# Shaping an antibody interface against a HicB-like antitoxin

The target was a protein containing a HicB-like antitoxin domain, from a toxin-antitoxin system. Its binding site comprised a set of strands with exposed hydrophobic side chains, adjoining loops bearing acidic residues, and one face of a glutamate-rich helix.

Target sequence: MMDISVRVEIFKEGDAYVALSPELNVSSFGETVDEAKKSLKEAVGAFIEECETMGTLEEVLEESGFSKINNSWESRKPIIEENLALAV

Starting antibody Fv: VH: QVQLVQSGAEVKKPGASVKVSCKASGYTFTSYDIHWVRQAPGQGLEWMGRINPDGGRTKYAPRLQDRVTMTRDTSTSTVYMELSSLRSEDTAVYYCARVSRSSGPFSSFSDYWGQGTTVTVSS VL: DVVMTQSPLSLPVTLGQPASISCKSSQSPLPPLANTGKNWFQQRPGQSPRRLIYKASTRDSGVPDRFSGSGSGTDFTLKISRVEAEDVGVYYCMQMISLRLTFGQGTRLEIK

Residues are numbered sequentially along each chain. All structures and changes in binding described here were predicted by computation, and none was observed in an experiment. Each round applied one or more swaps to the working design, meaning the best variant up to that point, and was judged against it.

## CDR-H3 and CDR-L3

Round 1 swapped F to G at heavy-chain position 106, in CDR-H3, and the modelled interface improved greatly. The phenylalanine had rested against target F47, E50 and C51, whereas glycine only grazed E50. Elsewhere, heavy-chain N52 gained a hydrogen bond to target E31, and light-chain K55 settled against target N25. Losing the ring, or gaining glycine's flexibility, may have let the antibody sit better as a whole. This variant became the working design.

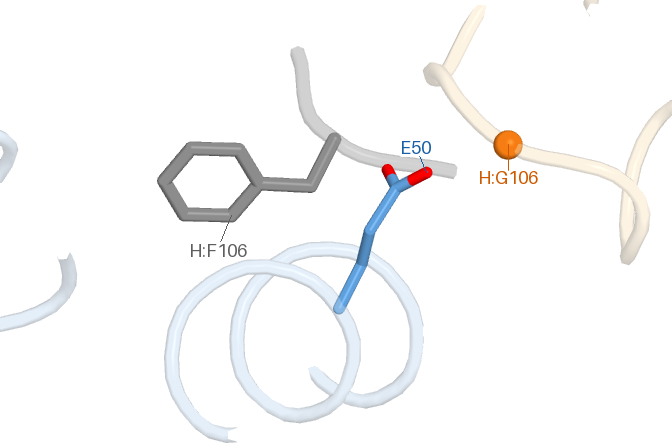
Heavy-chain F to G at position 106 near target E50, with the old binder laid onto the new pose, the old side chain in gray, the new residue in orange and the target in blue. Dashes in these pictures mark polar contacts in a single prediction; the text follows the consensus of the predictions, so the two can differ.

Round 2 made three light-chain swaps in CDR-L3: I to R at position 97, S to V at 98 and L to Q at 99. They were predicted to destabilize the complex severely. I97 had touched target E13, S98 had hydrogen-bonded to it, and L99 had covered target F29 and G30. The variant could not be placed reliably, so its contacts offered no explanation, and it was set aside.

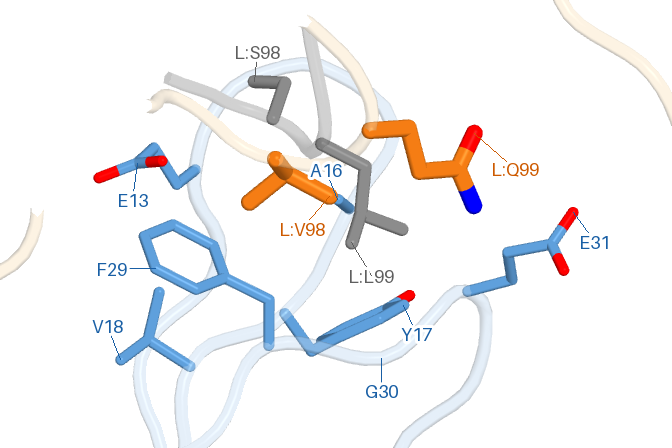
Light-chain S to V at position 98 and L to Q at 99, laid onto the earlier pose near target E13, A16, F29 and G30.

Round 3 combined R to K at heavy-chain position 101 with I to W at light-chain position 97 and L to M at light-chain position 99. The result was expected to be a stronger binder. Lysine kept arginine's backbone pairing and packing with target F29 and its salt bridge to E35, though a further hydrogen bond to F29 disappeared. Tryptophan reached target G14 as well as E13, and methionine added target A16 and E31 to the contacts with F29 and G30.

Heavy-chain P105 also gained contact with target A46, and light-chain S98 bonded to the backbone of target D15. Against this, heavy-chain N52 lost its bond to target E31, and heavy-chain D33 came close to that like charge. Broader packing by CDR-L3 plausibly outweighed these costs, though no single swap could be credited. All three were carried into the working design.

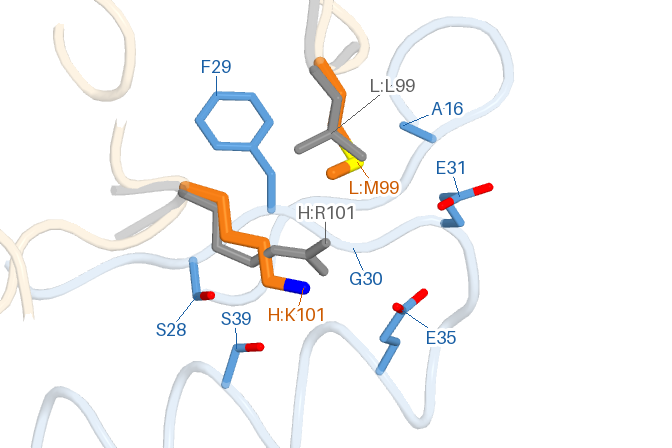
Heavy-chain R to K at position 101 and light-chain L to M at 99, with target A16, F29, G30, E31 and E35.

## The charged contacts and the helix face

In round 4, the heavy-chain swaps were N to H at position 52, K to R at 59 and F to K at 109. The modelled interface deteriorated sharply. In CDR-H2, histidine lost asparagine's faint contacts, while arginine kept the salt bridge to target D15 and added one to E31. F109 had lain across target E42, A43 and A46, but lysine found no lasting partner. Lost helix packing may have cost more than the added bridge returned.

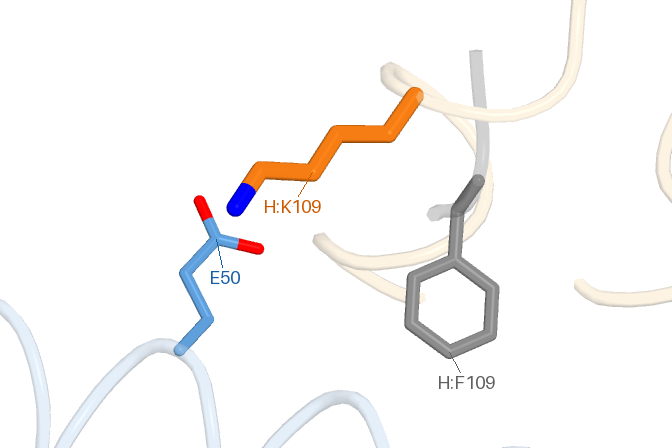
Heavy-chain F to K at position 109 with target E50, the old binder laid onto the new pose.

Round 5 swapped R to K at heavy-chain position 50, F to I at heavy-chain position 109 and R to Y at light-chain position 100. A much weaker binder was expected. R50 had only brushed target E31, but F109 had covered the helix and R100 had formed a salt bridge with target D15. Disturbing those two was a plausible cause, although no dependable pose emerged to show it.

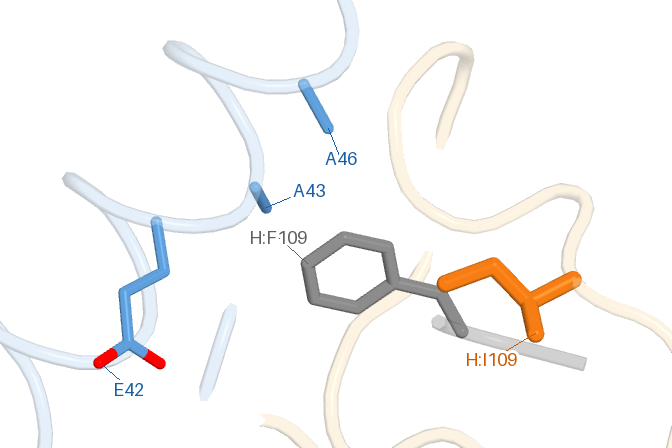
Heavy-chain F to I at position 109, with target E42, A43 and A46.

## The strand edge and its neighbouring loop

Round 6 introduced K to N at heavy-chain position 101, S to T at heavy-chain position 103 and S to Y at light-chain position 98. Together they were predicted to destabilize the complex greatly. K101 and S103 had paired backbone to backbone with target F29 and S27, and S98 had bonded to target E13 and D15. The new arrangement was too uncertain to reveal which contacts survived.

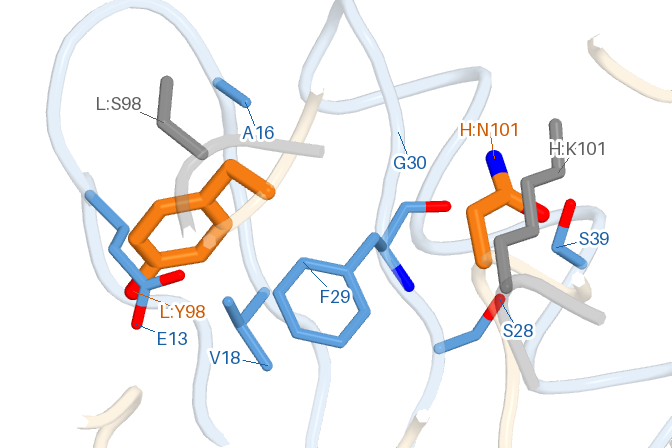
Light-chain S to Y at position 98 and heavy-chain K to N at 101, laid onto the earlier pose near target E13, A16, S28 and F29.

Round 7 swapped W to H at light-chain position 97, and the modelled interface deteriorated. The smaller ring still met target E13 but no longer reached G14, and neighbouring light-chain S98 lost its hydrogen bonds to target D15. Tryptophan, which stayed in the working design, probably helped to position its neighbour as well as covering more surface.

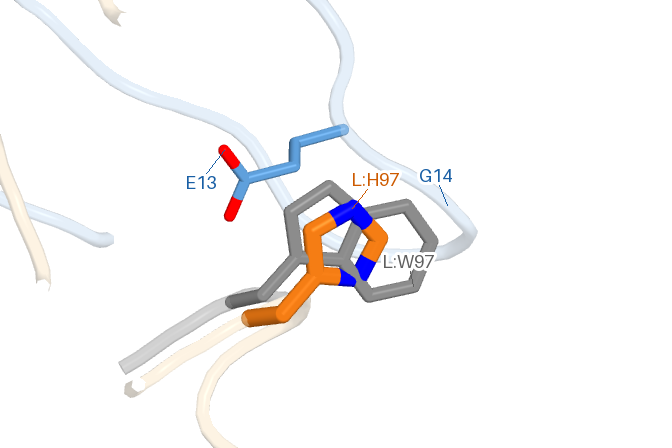
Light-chain W to H at position 97, beside target E13 and G14.

Round 8, S to D at heavy-chain position 102, was expected to give a far weaker binder. Serine had hydrogen-bonded to target S28, whereas aspartate bonded to the backbone of target S27 and touched A43. Next door, heavy-chain K101 lost both its backbone pairing with target F29 and its salt bridge to E35. A negative charge on this acidic surface seemed to pull the loop out of alignment with the strand.

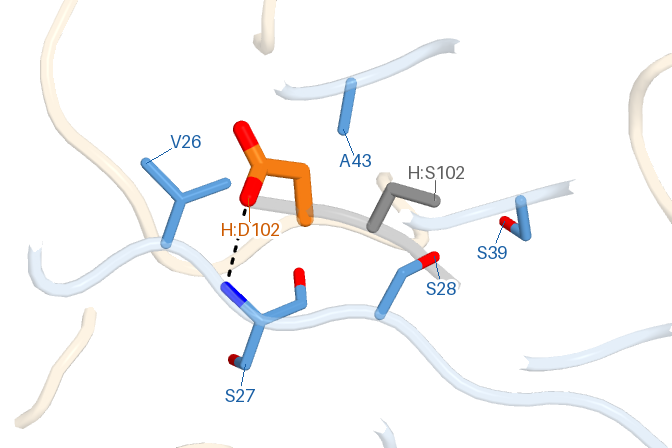
Heavy-chain S to D at position 102, among target S27, S28, S39 and A43.

## CDR-H3 on the helix and the light chain on the strands

Round 9 swapped P to Y at heavy-chain position 105, which was predicted to destabilize the complex. Proline had fitted against target A46, F47 and E50, and tyrosine retained only F47 and E50. Proline's compact ring, which also restrains the backbone, apparently suited the helix better.

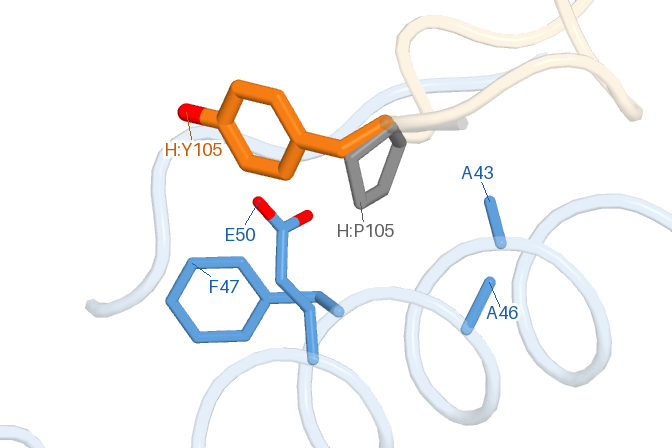
Heavy-chain P to Y at position 105, facing target A43, A46, F47 and E50.

Round 10 joined F to G at heavy-chain position 109 with two light-chain swaps, L to P at 33 and R to E at 100. The modelled interface worsened. Glycine gave up the helix packing, and glutamate lost the salt bridge to target D15. In CDR-L1, L33 had covered the hydrophobic patch of target F11, V18 and L20, while proline merely skimmed N25. New contacts elsewhere, including light-chain P31 on target F11, evidently did not compensate.

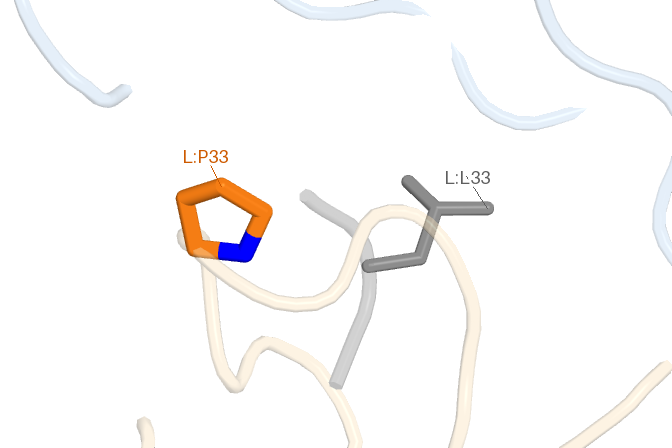
Light-chain L to P at position 33, the old binder laid onto the new pose, with no target residue near enough to draw.

Round 11 made the heavy-chain swaps K to S at position 59, G to Y at 104 and F to L at 109. This variant was expected to bind more weakly. Where glycine had made little contact, tyrosine spread over target V26, A43, A46, F47 and E50 and hydrogen-bonded to E50. However, serine lost the salt bridge to target D15, leucine held no steady contact, and heavy-chain P105 left target A46 and E50. The tyrosine may have displaced existing helix packing as it added its own.

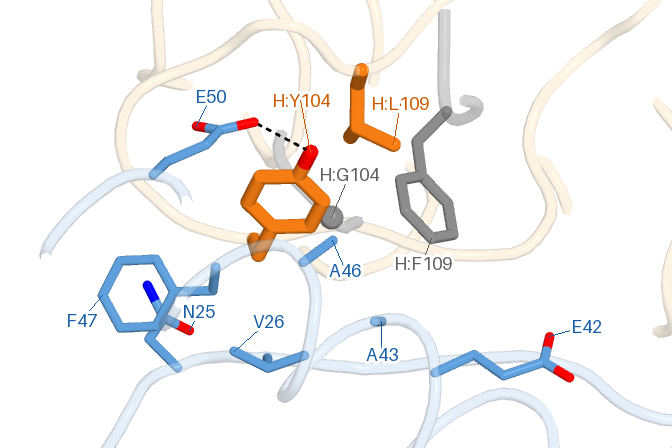
Heavy-chain G to Y at position 104 and F to L at 109, with target V26, E42, A43, A46, F47 and E50.

Round 12 swapped T to S at light-chain position 36, in CDR-L1. The predicted destabilization was large. Threonine had pressed against target S27, while serine, shorter by a methyl group, made only glancing contact with S27 and F29. A close fit probably mattered here, but the contacts did not explain the size of the effect.

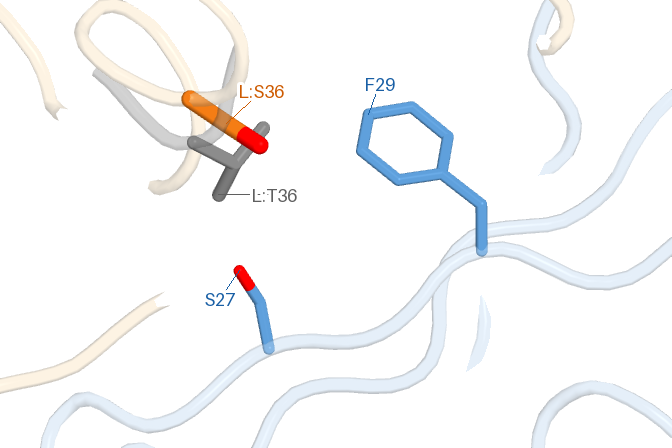
Light-chain T to S at position 36, near target S27 and F29.

In round 13, heavy-chain S to L at position 103, G to S at 104 and P to A at 105 made the modelled interface deteriorate. Leucine kept the backbone pairing with target S27 but lost serine's additional hydrogen bond to it, and light-chain T36 lost its packing there. The new serine barely met the target, and alanine surrendered most of proline's helix contact. Any of these changes could have contributed.

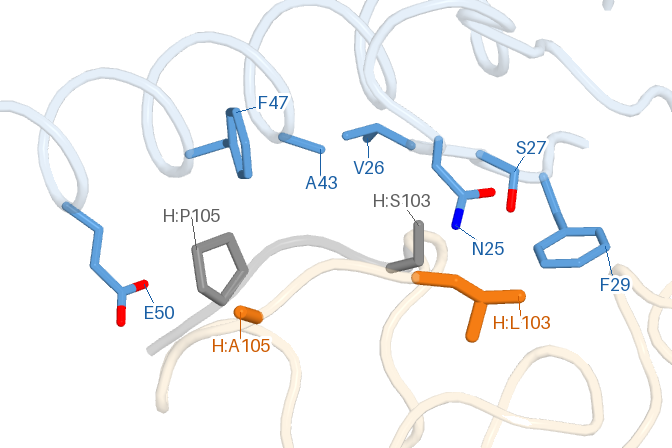
Heavy-chain S to L at position 103 and P to A at 105, with target V26, S27, F47 and E50.

Round 14 swapped P to K at heavy-chain position 105, and weaker binding was predicted. Lysine lay against target E50 without forming a salt bridge, and the contacts with A46 and F47 vanished. Complementary charge seemed a poor substitute for shape at this spot.

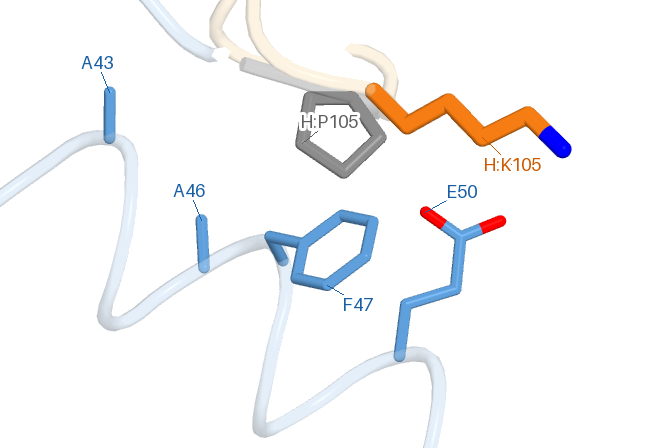
Heavy-chain P to K at position 105, beside target A43, A46, F47 and E50.

With S to V at light-chain position 98 in round 15, the modelled interface deteriorated greatly. Serine's hydrogen bonds to target E13 and D15 gave way to simple packing on G14 and A16. Valine has no hydroxyl and branches close to the backbone, so it probably could not sustain that polar network. The same swap may have contributed to the outcome of round 2.

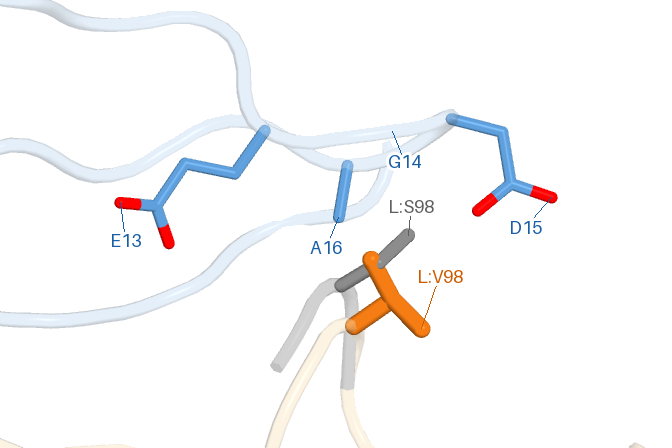
Light-chain S to V at position 98, against target E13, G14, D15 and A16.

Round 16 swapped P to F at light-chain position 32 and was expected to yield a much weaker binder. Proline had nestled against target F11 and L20. Phenylalanine, although hydrophobic, made only a backbone hydrogen bond to target E13, and heavy-chain K59 lost its salt bridge to target D15. A loss on the other chain suggested that the whole antibody had shifted.

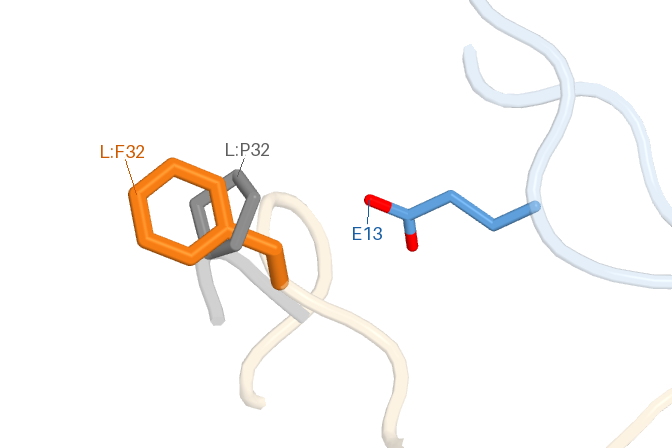
Light-chain P to F at position 32 near target E13, the old binder laid onto the new pose.

Round 17, T to R at light-chain position 36, was predicted to destabilize the complex strongly. Arginine exchanged threonine's contact with target S27 for a salt bridge to E13 and packing on V18. Meanwhile, heavy-chain K101 lost its bridge to target E35, and heavy-chain P105 left target A46. Taken with round 12, this pointed to a position that tolerated neither a smaller side chain nor a much longer one.

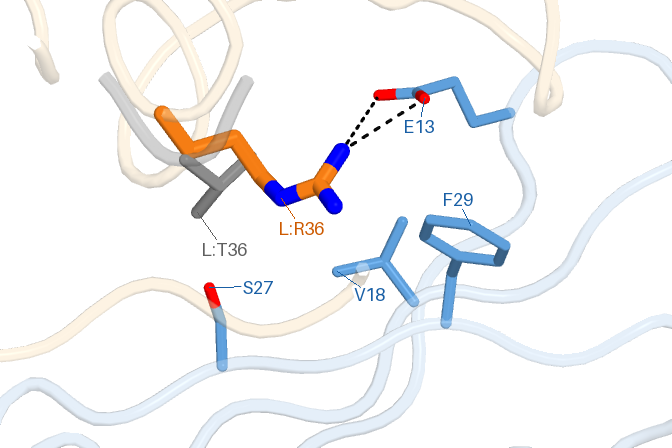
Light-chain T to R at position 36, with target E13, V18, S27 and F29.

Round 18 swapped P to W at heavy-chain position 105, and the modelled interface worsened. Of proline's partners on the target helix, tryptophan kept only F47. As with tyrosine and lysine, the larger side chain reached less of the helix, again suggesting that proline's shape mattered.

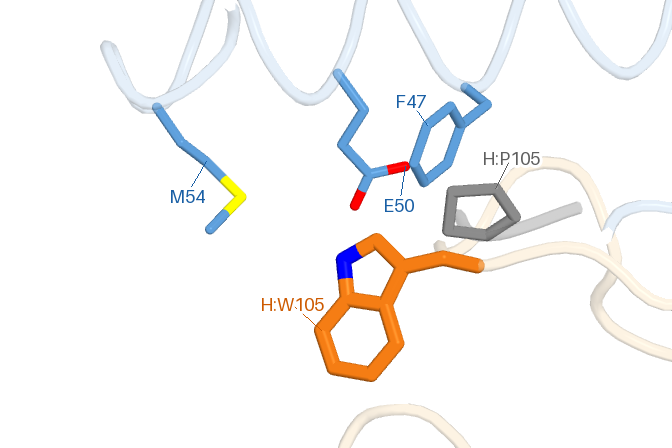
Heavy-chain P to W at position 105 near target F47, E50 and M54, the old binder laid onto the new pose.

## The whole interface

The best variant overall was the working design from round 3. It carried heavy-chain F to G at position 106 and R to K at 101, plus light-chain I to W at 97 and L to M at 99. It was expected to be a far stronger binder than the starting antibody, although its interface was modelled with only moderate confidence.

Final sequence: VH: QVQLVQSGAEVKKPGASVKVSCKASGYTFTSYDIHWVRQAPGQGLEWMGRINPDGGRTKYAPRLQDRVTMTRDTSTSTVYMELSSLRSEDTAVYYCARVSKSSGPGSSFSDYWGQGTTVTVSS VL: DVVMTQSPLSLPVTLGQPASISCKSSQSPLPPLANTGKNWFQQRPGQSPRRLIYKASTRDSGVPDRFSGSGSGTDFTLKISRVEAEDVGVYYCMQMWSMRLTFGQGTRLEIK

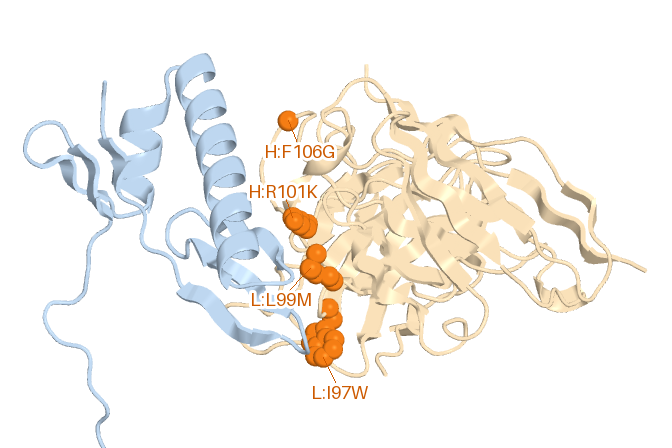
The whole final complex, with the target in pale blue, the antibody in pale orange and the side chains that differ from the start as orange spheres.

On the heavy chain, the predictions favored a CDR-H3 that paired with the target strand through K101 and S103, with a small, neutral hydrogen-bonding residue at 102. Against the helix they favored proline at 105, glycine at 106 and phenylalanine at 109, although 109 was only varied alongside other positions.

On the light chain, they favored compact or aliphatic P32 and L33 over the hydrophobic patch, threonine at 36, and a hydrogen-bonding serine at 98 flanked by the broad packing of W97 and M99. Positive side chains at heavy-chain 57, 59 and 101 and light-chain 100 met the target's acidic D15, E31 and E35.

The predictions argued against negative charge at heavy-chain 102, bulk at heavy-chain 105 or light-chain 32, and any new salt bridge or packing contact obtained at the expense of the existing fit to strand and helix.